# A nanobody and a DUF6881 domain

The target is a DUF6881 domain-containing protein from Actinomycetes.

Target sequence: MTTRYYQRVRWLHDDPDDPVLLWAEVVDGWEVRKVDEFVDGHLVWADGEKESESTVLGTAPVPAPEEIAQKPQFLIKLVDRETFERVWQRALASGK

Starting nanobody, numbered sequentially along its chain: EVQLLESGGGEVQPGGSLRLSCAASGFLLLIPGMSWYRQAPGKQREWVSTIFARDRTDYAESVKGRFTISRDNAKNTLYLQMSSLRAEDTAVYYCAALTTGRGRRAARNPDEMAYWGQGTLVTVKP

Predicted structure:
């Protein structure tokens, strides 16, 4: 049985060089597409074959949403496919 | 937090081989790549190799063809297989990990690494 879900994680920090929103498509515990969103609105993306600006997918299984929710620096929300796809298309359109 | 623990260092003759291991544990959400670095006495820490998702790898020219980086996902363990060792390979070898938002070029800059192990010593006898 394949498990697929989409998440948005808000990362609370004050470093403009790190993303503030972490969007992910997770399949069987692995990140298969991602969009990182920075405070200035800049988007970078990766799908494991291609990426913008040298951004790459994670190299370890994604922690369960419940585990992420326990960390005070992260605010997680599961999102539907349509929400993730809008962000994904925005990232592809804005990046090179 | 992420914790990295290296092992497998030791003494070896020129031309010999060693396999280094780095066990990763903790909260692994933000790790797009893992690297090996090394530091010889009196020198700056030097990038050796990085592995990214889907086994994409990159190597410093000085080790290309002699060292192989790999990963065991089931054990969350990074490896460096070192062959044809030379005296110049003598160093403390460090495991390091990137944080998200950093790209492939950042993997070669030690100031961009978010997490470091304590190191394991490799000595190639003269």
């Amino acid at each position: 049985m394949t498990t697929r879900y989409y998440q948005r994680v808000r990362w609370l920090h004050d470093d403009p060089d790190d993303p503030v929103l972490l969007w992910a498509e997770v399949v069987d515990g692995w990140e298969v597409r991602k969009v990182d969103e920075f405070v200035d609105g800049h988007l970078v993306w990766a799908d494991g074959e291609k990426e913008s600006e040298s951004t790459v997918l994670g190299t370890a299984p994604v922690p369960a949403p419940e585990e992420i929710a326990q960390k005070p620096q992260f605010l997680i929300k599961l999102v539907d496919r349509e929400t993730f796809e809008r962000v994904w298309q925005r990232a592809l359109a804005s990046g090179k | 937090e992420v914790q990295l623990l290296e092992s497998g260092g030791g003494e070896v003759q020129p031309g010999g081989s060693l396999r280094l291991s780095c066990a990763a544990s903790g909260f692994l959400l933000l790790i797009p790549g893992m690297s090996w670095y090394r530091q010889a006495p009196g020198k700056q820490r030097e990038w050796v190799s990085t592995i990214f998702a889907r086994d994409r790898t990159d190597y410093a020219e000085s080790v290309k063809g002699r060292f192989t980086i790999s990963r065991d996902n089931a054990k969350n363990t990074l490896y460096l297989q070192m062959s044809s060792l030379r005296a110049e390979d003598t160093a403390v070898y460090y495991c390091a990990a990137l944080t998200t938002g950093r790209g492939r070029r950042a993997a070669r800059n030690p100031d961009e690494m978010a997490y470091w192990g304590q190191g394991t010593l490799v000595t190639v006898k003269p």

All structures and binding changes here come from computed predictions of each variant's interface, not from measurements.

## The binder's CDR1 and CDR3 loops

Round 1 pairs I31F in CDR1 with G103N in CDR3, and this binder is expected to bind less avidly than the starting design, which remains the baseline. Both mutations add bulk, but neither design has a reliable docking position, and the two effects cannot be separated.

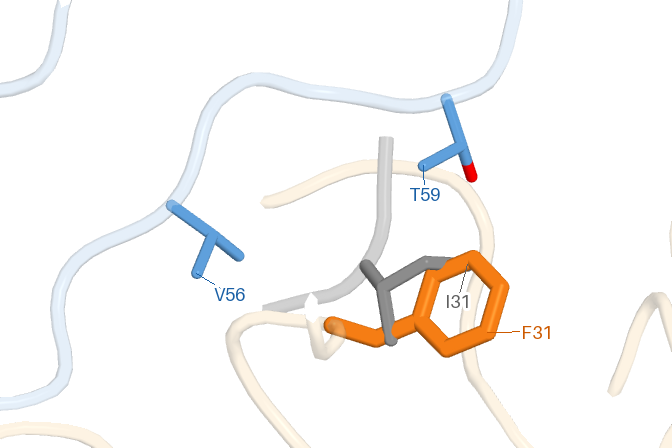
Binder mutation I31F near target V56 and T59, with the old binder laid onto the new pose (old side chain gray, new one orange, target residues blue). Each close-up shows one of several predicted models, with close polar atoms joined by dashes; only those that persist from model to model count as bonds in the text.

In round 2, introducing G101Y into CDR3 is predicted to lower binding. Tyrosine may restrict a loop that glycine leaves flexible, though there is no dependable pose to test that idea against. G101 stays.

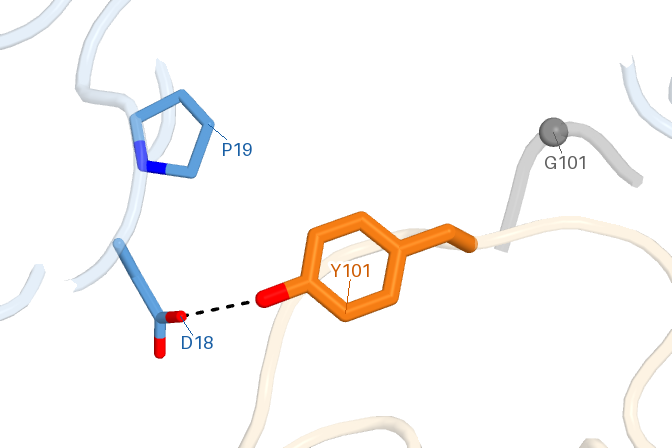
G101Y near target D18 and P19, with the old binder overlaid on the new pose.

The round 3 binder, bearing G33T in CDR1, is modelled to stick worse than the baseline and is dropped. Threonine adds a branched side chain where there was none. With the complex still uncertain, no contact explains the loss.

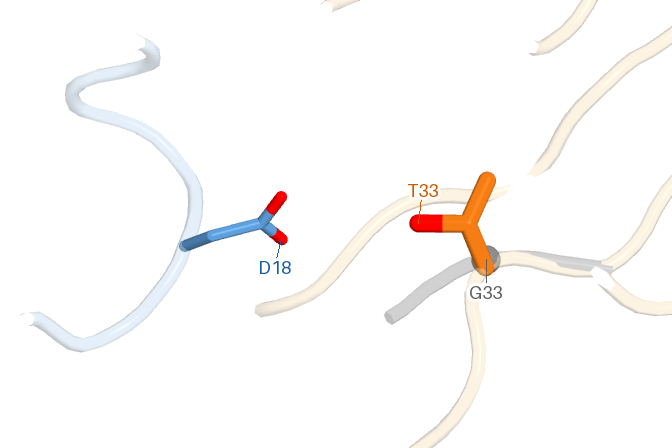
G33T near target D18, with the old binder superimposed on the new pose.

In round 4, L29Y in CDR1 seems to enhance predicted affinity, and it enters the baseline. The binder now takes a well-defined position, with Y29 lying against target P63, I68 and F74. A broad aromatic ring plausibly covers this nonpolar patch better than leucine can.

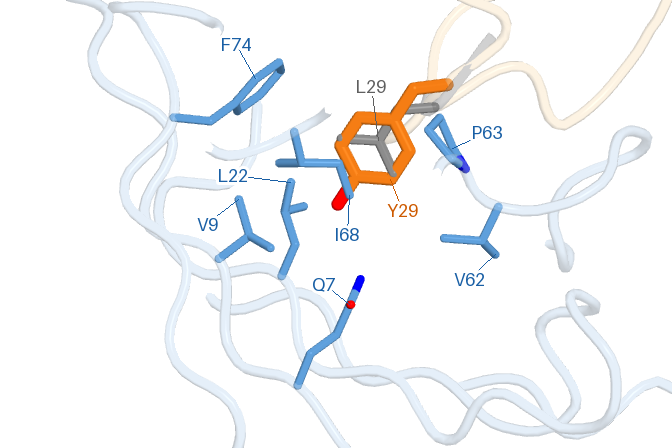
L29Y among target Q7, V9, L22, V62, P63, I68 and F74.

## Along the target from E51 to F74

The round 5 binder, with R104K in CDR3, is expected to bind about as avidly as the baseline, so R104 stays. Lysine keeps the salt bridge to target E51, the backbone hydrogen bond with S54 and the contact with V56, and also rests against S54. Either positive side chain appears to serve.

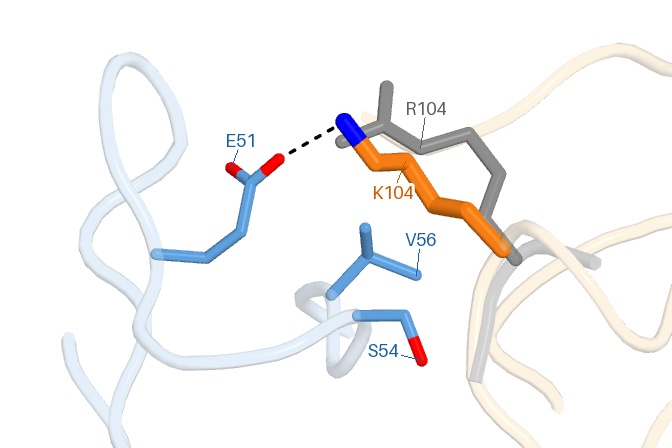
R104K beside target E51, S54 and V56.

Introducing A53V into CDR2 in round 6 lowers computed binding, and alanine is retained. A53 sits against target L57. Valine reaches target T59 as well, while binder R54 gains a salt bridge to target E49. These additions do not explain the loss, although a branched side chain may fit awkwardly here.

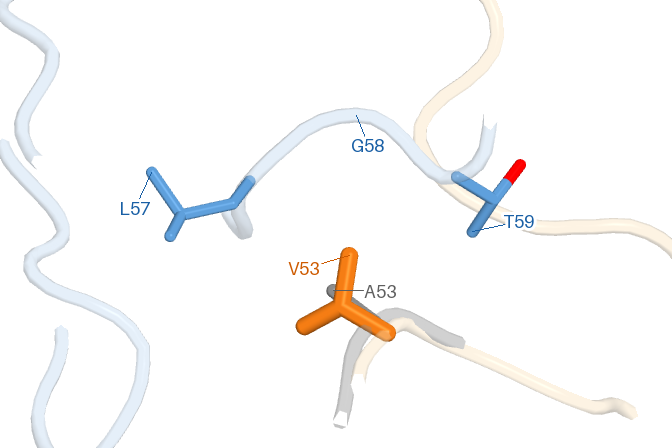
A53V beside target L57, G58 and T59.

In round 7, the binder bearing G103R in CDR3 is predicted to stick worse than the baseline and is set aside. Glycine only grazes target S54 and T55, yet with arginine the binder can no longer be placed reliably. A long, charged side chain may be hard to accommodate at this point in the loop.

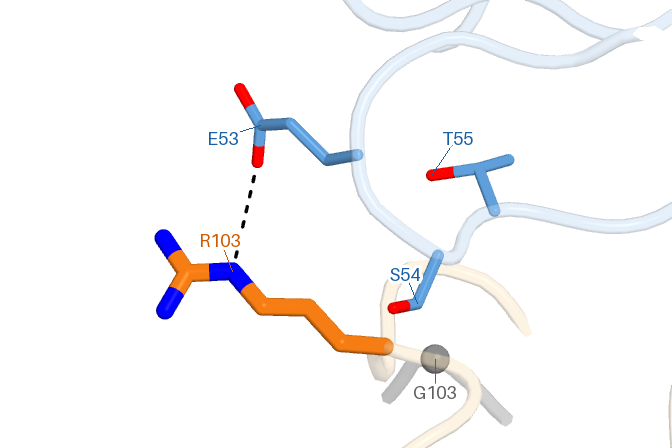
G103R near target E53, S54 and T55.

Y29T, in CDR1 in round 8, seems to diminish predicted affinity sharply, so Y29 stays. The ring that covers target P63, I68 and F74 is gone, and the well-defined pose goes with it. Threonine is probably too short and polar to span the patch.

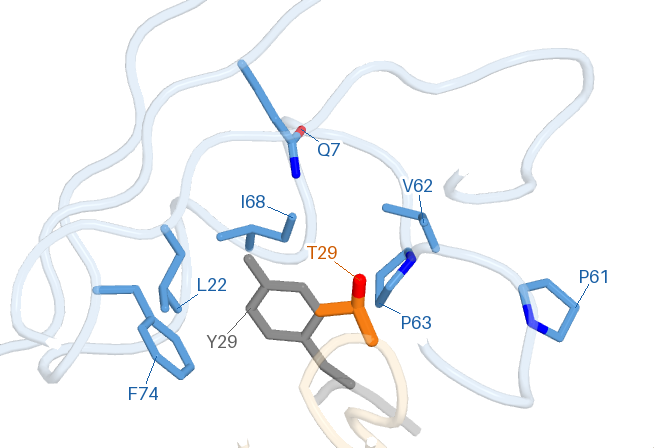
Y29T with target Q7, L22, P61, V62, P63, I68 and F74.

The round 9 binder, with P32V in CDR1, is expected to bind far more avidly and becomes the baseline. Proline contacts target V56, whereas valine meets both V56 and L57. Elsewhere, binder Y29 reaches target V9, binder R71 meets target T59, and the binder's G101 backbone hydrogen-bonds to target D36. Binder L30 and R54 lose contact with target L22 and G48, respectively. Valine suits its nonpolar neighbours, and removing proline's backbone constraint may also let the loops settle more favorably.

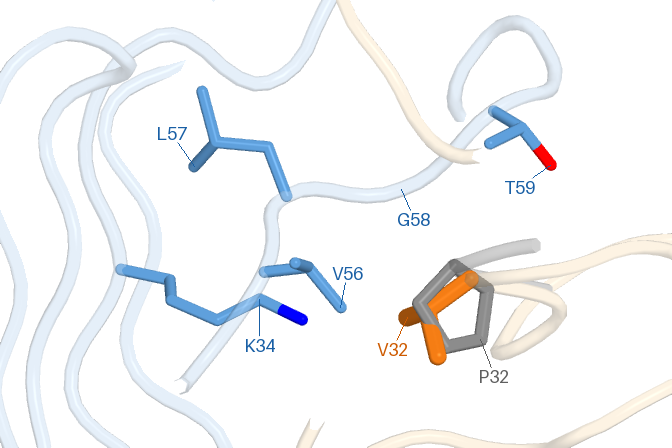
P32V with target K34, V56, L57, G58 and T59.

## The target's strands and adjoining loops

Introducing T99K into CDR3 in round 10 is predicted to leave binding intact, and the baseline keeps threonine. T99 has no lasting target contact, while lysine lies against target W11 and forms a salt bridge with D18. Binder R102 loses its bridge to target D15, which may offset the gain.

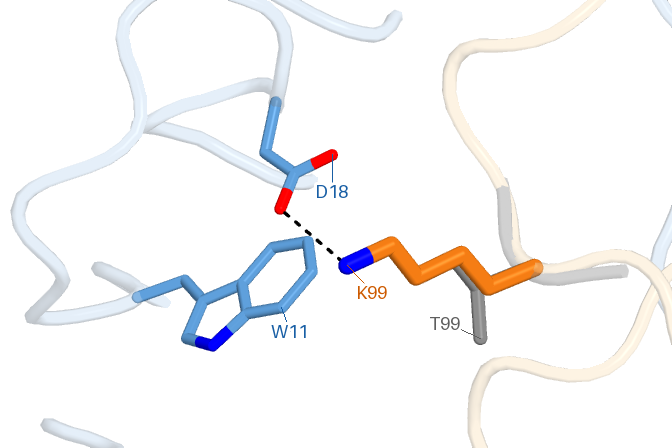
T99K beside target W11 and D18.

The round 11 binder, bearing Y29F in CDR1, is modelled to stick about as well as the baseline, which keeps tyrosine. Phenylalanine retains target V9, L22, P63, I68 and F74 and adds V62. CDR3 rearranges its hydrogen bonds around target S54 and T55 and loses the bridge to D15. Taken with leucine and threonine, this suggests that the ring matters and the hydroxyl is dispensable.

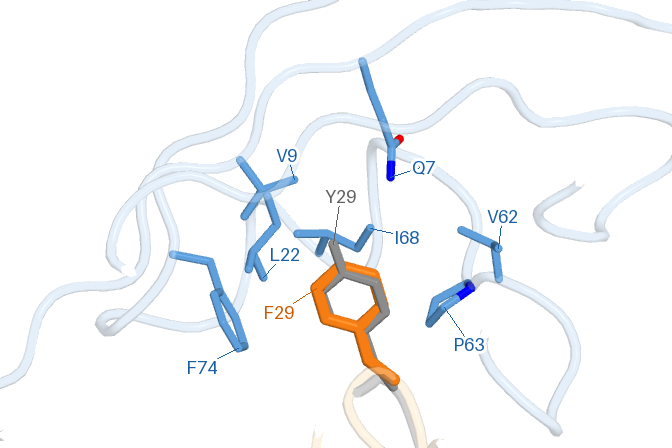
Y29F among target Q7, V9, L22, V62, P63, I68 and F74.

In round 12, G33E in CDR1 greatly diminishes computed affinity and is discarded. Both residues merely brush target T59, but binder R104 loses its backbone hydrogen bond and packing with target S54. The local contacts explain little. Since threonine also fares worse, this position may need glycine's small size or backbone freedom.

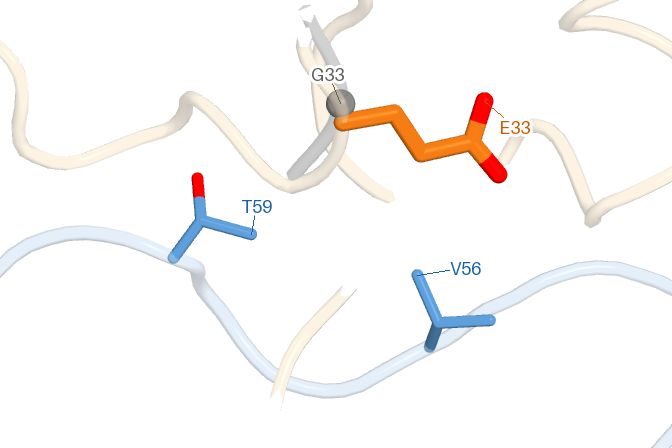
G33E near target V56 and T59.

With F52T in CDR2, the round 13 binder is expected to bind about as avidly as the baseline, and F52 remains. The ring rests on target V56, while threonine only skims V56 and T59. Other contacts are exchanged: binder E1 gains a salt bridge to target K71, for example, and binder R102 loses one to target D15. The ring appears inessential.

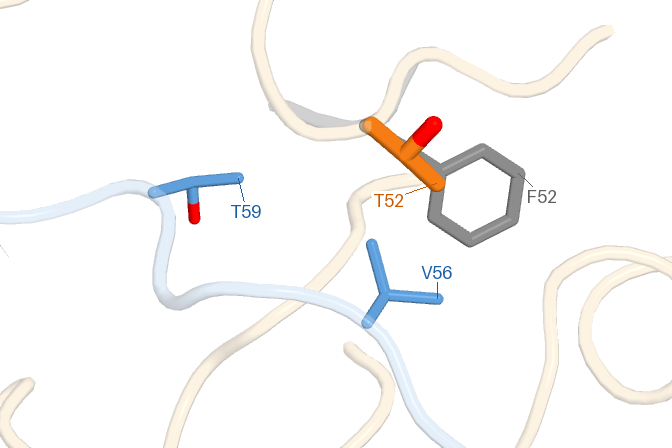
F52T near target V56 and T59.

Introducing T100P into CDR3 in round 14 is predicted to lower binding, so T100 stays. Threonine hydrogen-bonds to target K34 and D36, whereas proline has no hydroxyl and leans on target P19 instead. Among other shifts, the backbone bond with target S54 passes from binder R104 to R102. The new packing probably fails to repay the lost polar bonds.

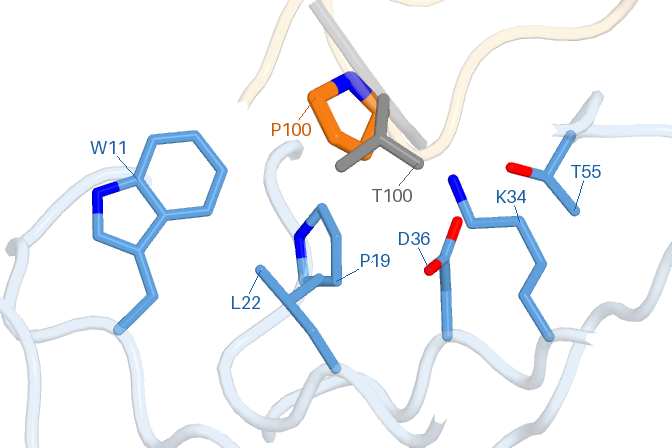
T100P with target W11, P19, L22, K34, D36 and T55.

The round 15 binder, bearing L30Y and I31S in CDR1, is modelled to stick far worse than the baseline, and neither mutation is kept. Position 30 still meets target W11 and F74, and position 31 keeps its backbone hydrogen bonds with target T59, so the contacts leave the drop unexplained. Tyrosine may crowd its site, or serine may remove nonpolar support for the loop; neither is tested alone.

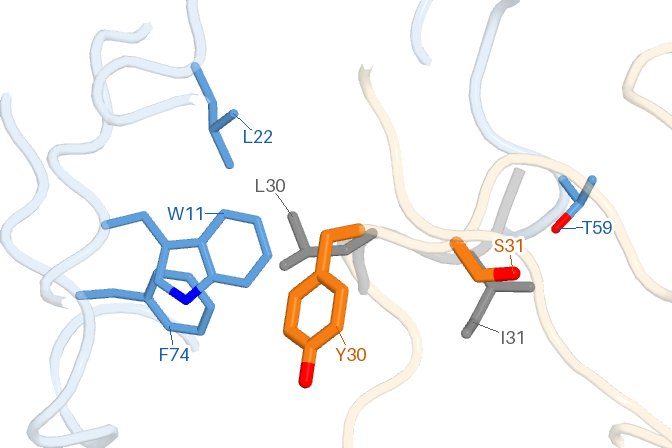
L30Y and I31S with target W11, L22, T59 and F74.

## CDR3 and CDR2 beside the target's E53 to V56 loop

Round 16 combines T99K and G103H in CDR3, which together seem to enhance predicted affinity, and both join the baseline. K99 again gains target W11 and D18. Where glycine lightly touches target E53, S54 and T55, histidine packs against S54 and takes over the backbone bond to it from binder R104. Binder R54 gains a salt bridge to target E49, binder R56 switches from target E51 to E53, and binder R102 loses target D15.

Because T99K alone is neutral on the same baseline, the gain points to H103, by itself or in concert with K99. Its compact ring may fit where arginine, tried on an earlier baseline, does not. Asparagine appears only alongside I31F and cannot be judged separately.

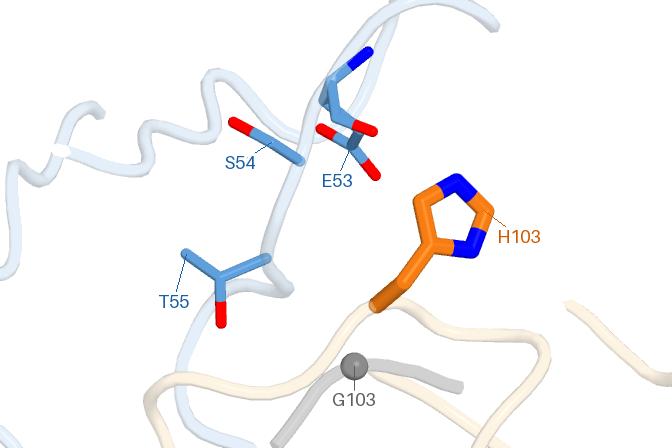
G103H beside target E53, S54 and T55.

The round 17 binder, with R102V in CDR3, is expected to bind about as avidly as the baseline, which keeps arginine. Valine gives up a salt bridge to target D18 and a hydrogen bond to the D17 backbone, but its own backbone still bonds to target T55. Binder R104 gains a bridge to target E53. Either this compensates, or the exposed R102 contacts contribute little.

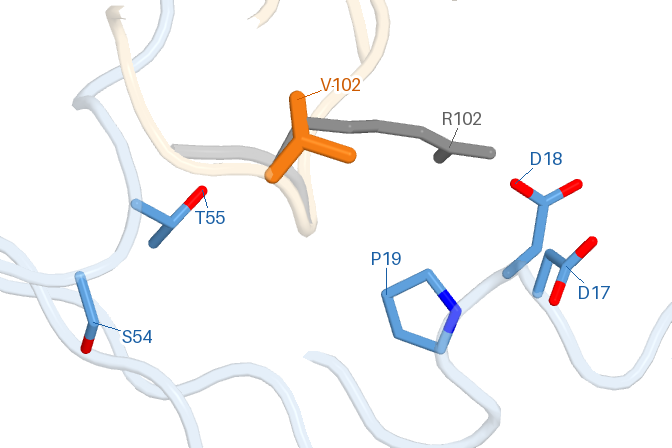
R102V with target D17, D18, P19, S54 and T55.

In round 18, introducing F52Y into CDR2 leaves computed binding about the same, and F52 is retained. Both rings lie against target V56, and the hydroxyl finds no new partner on the target. As with threonine, the position appears tolerant.

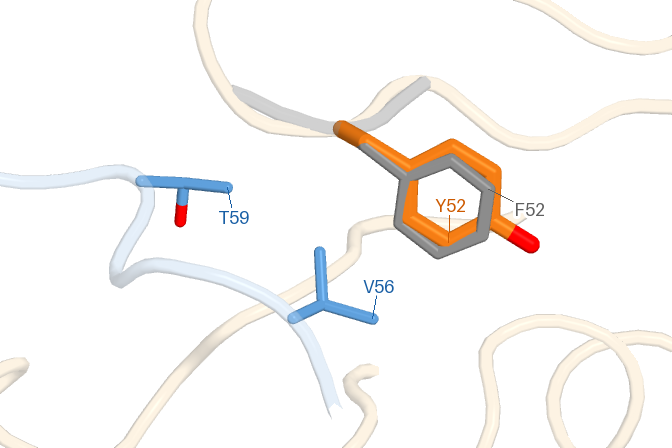
F52Y near target V56 and T59.

## The whole interface

The best design is the round 16 binder, carrying L29Y, P32V, T99K and G103H. Its interface is confidently modelled, and it is predicted to bind far better than the starting nanobody.

Final sequence: EVQLLESGGGEVQPGGSLRLSCAASGFLYLIVGMSWYRQAPGKQREWVSTIFARDRTDYAESVKGRFTISRDNAKNTLYLQMSSLRAEDTAVYYCAALKTGRHRRAARNPDEMAYWGQGTLVTVKP

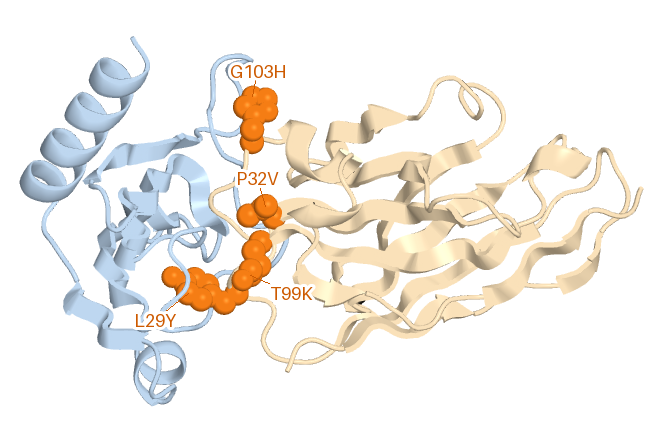
The final complex, with the target pale blue, the binder pale orange and the side chains that differ from the start as orange spheres.

The predictions favor a nonpolar CDR1. An aromatic ring at binder position 29, tyrosine or phenylalanine, covers target V9, L22, P63, I68 and F74, with binder F27 and L30 extending the contact. Valine at position 32 meets target V56 and L57, and the backbone of position 31 pairs with target T59.

In CDR3 they favor polar recognition: threonine at 100 for target K34 and D36, glycine at 101, and histidine at 103 against target S54, tested together with lysine at 99. Binder positions 52, 102 and 104 tolerate the replacements tried, and an added salt bridge does not by itself ensure better predicted binding.

They disfavor threonine at binder position 29, proline at 32 or 100, the larger side chains tried at 33, 53 and 101, arginine at 103, and the pairing of L30Y with I31S.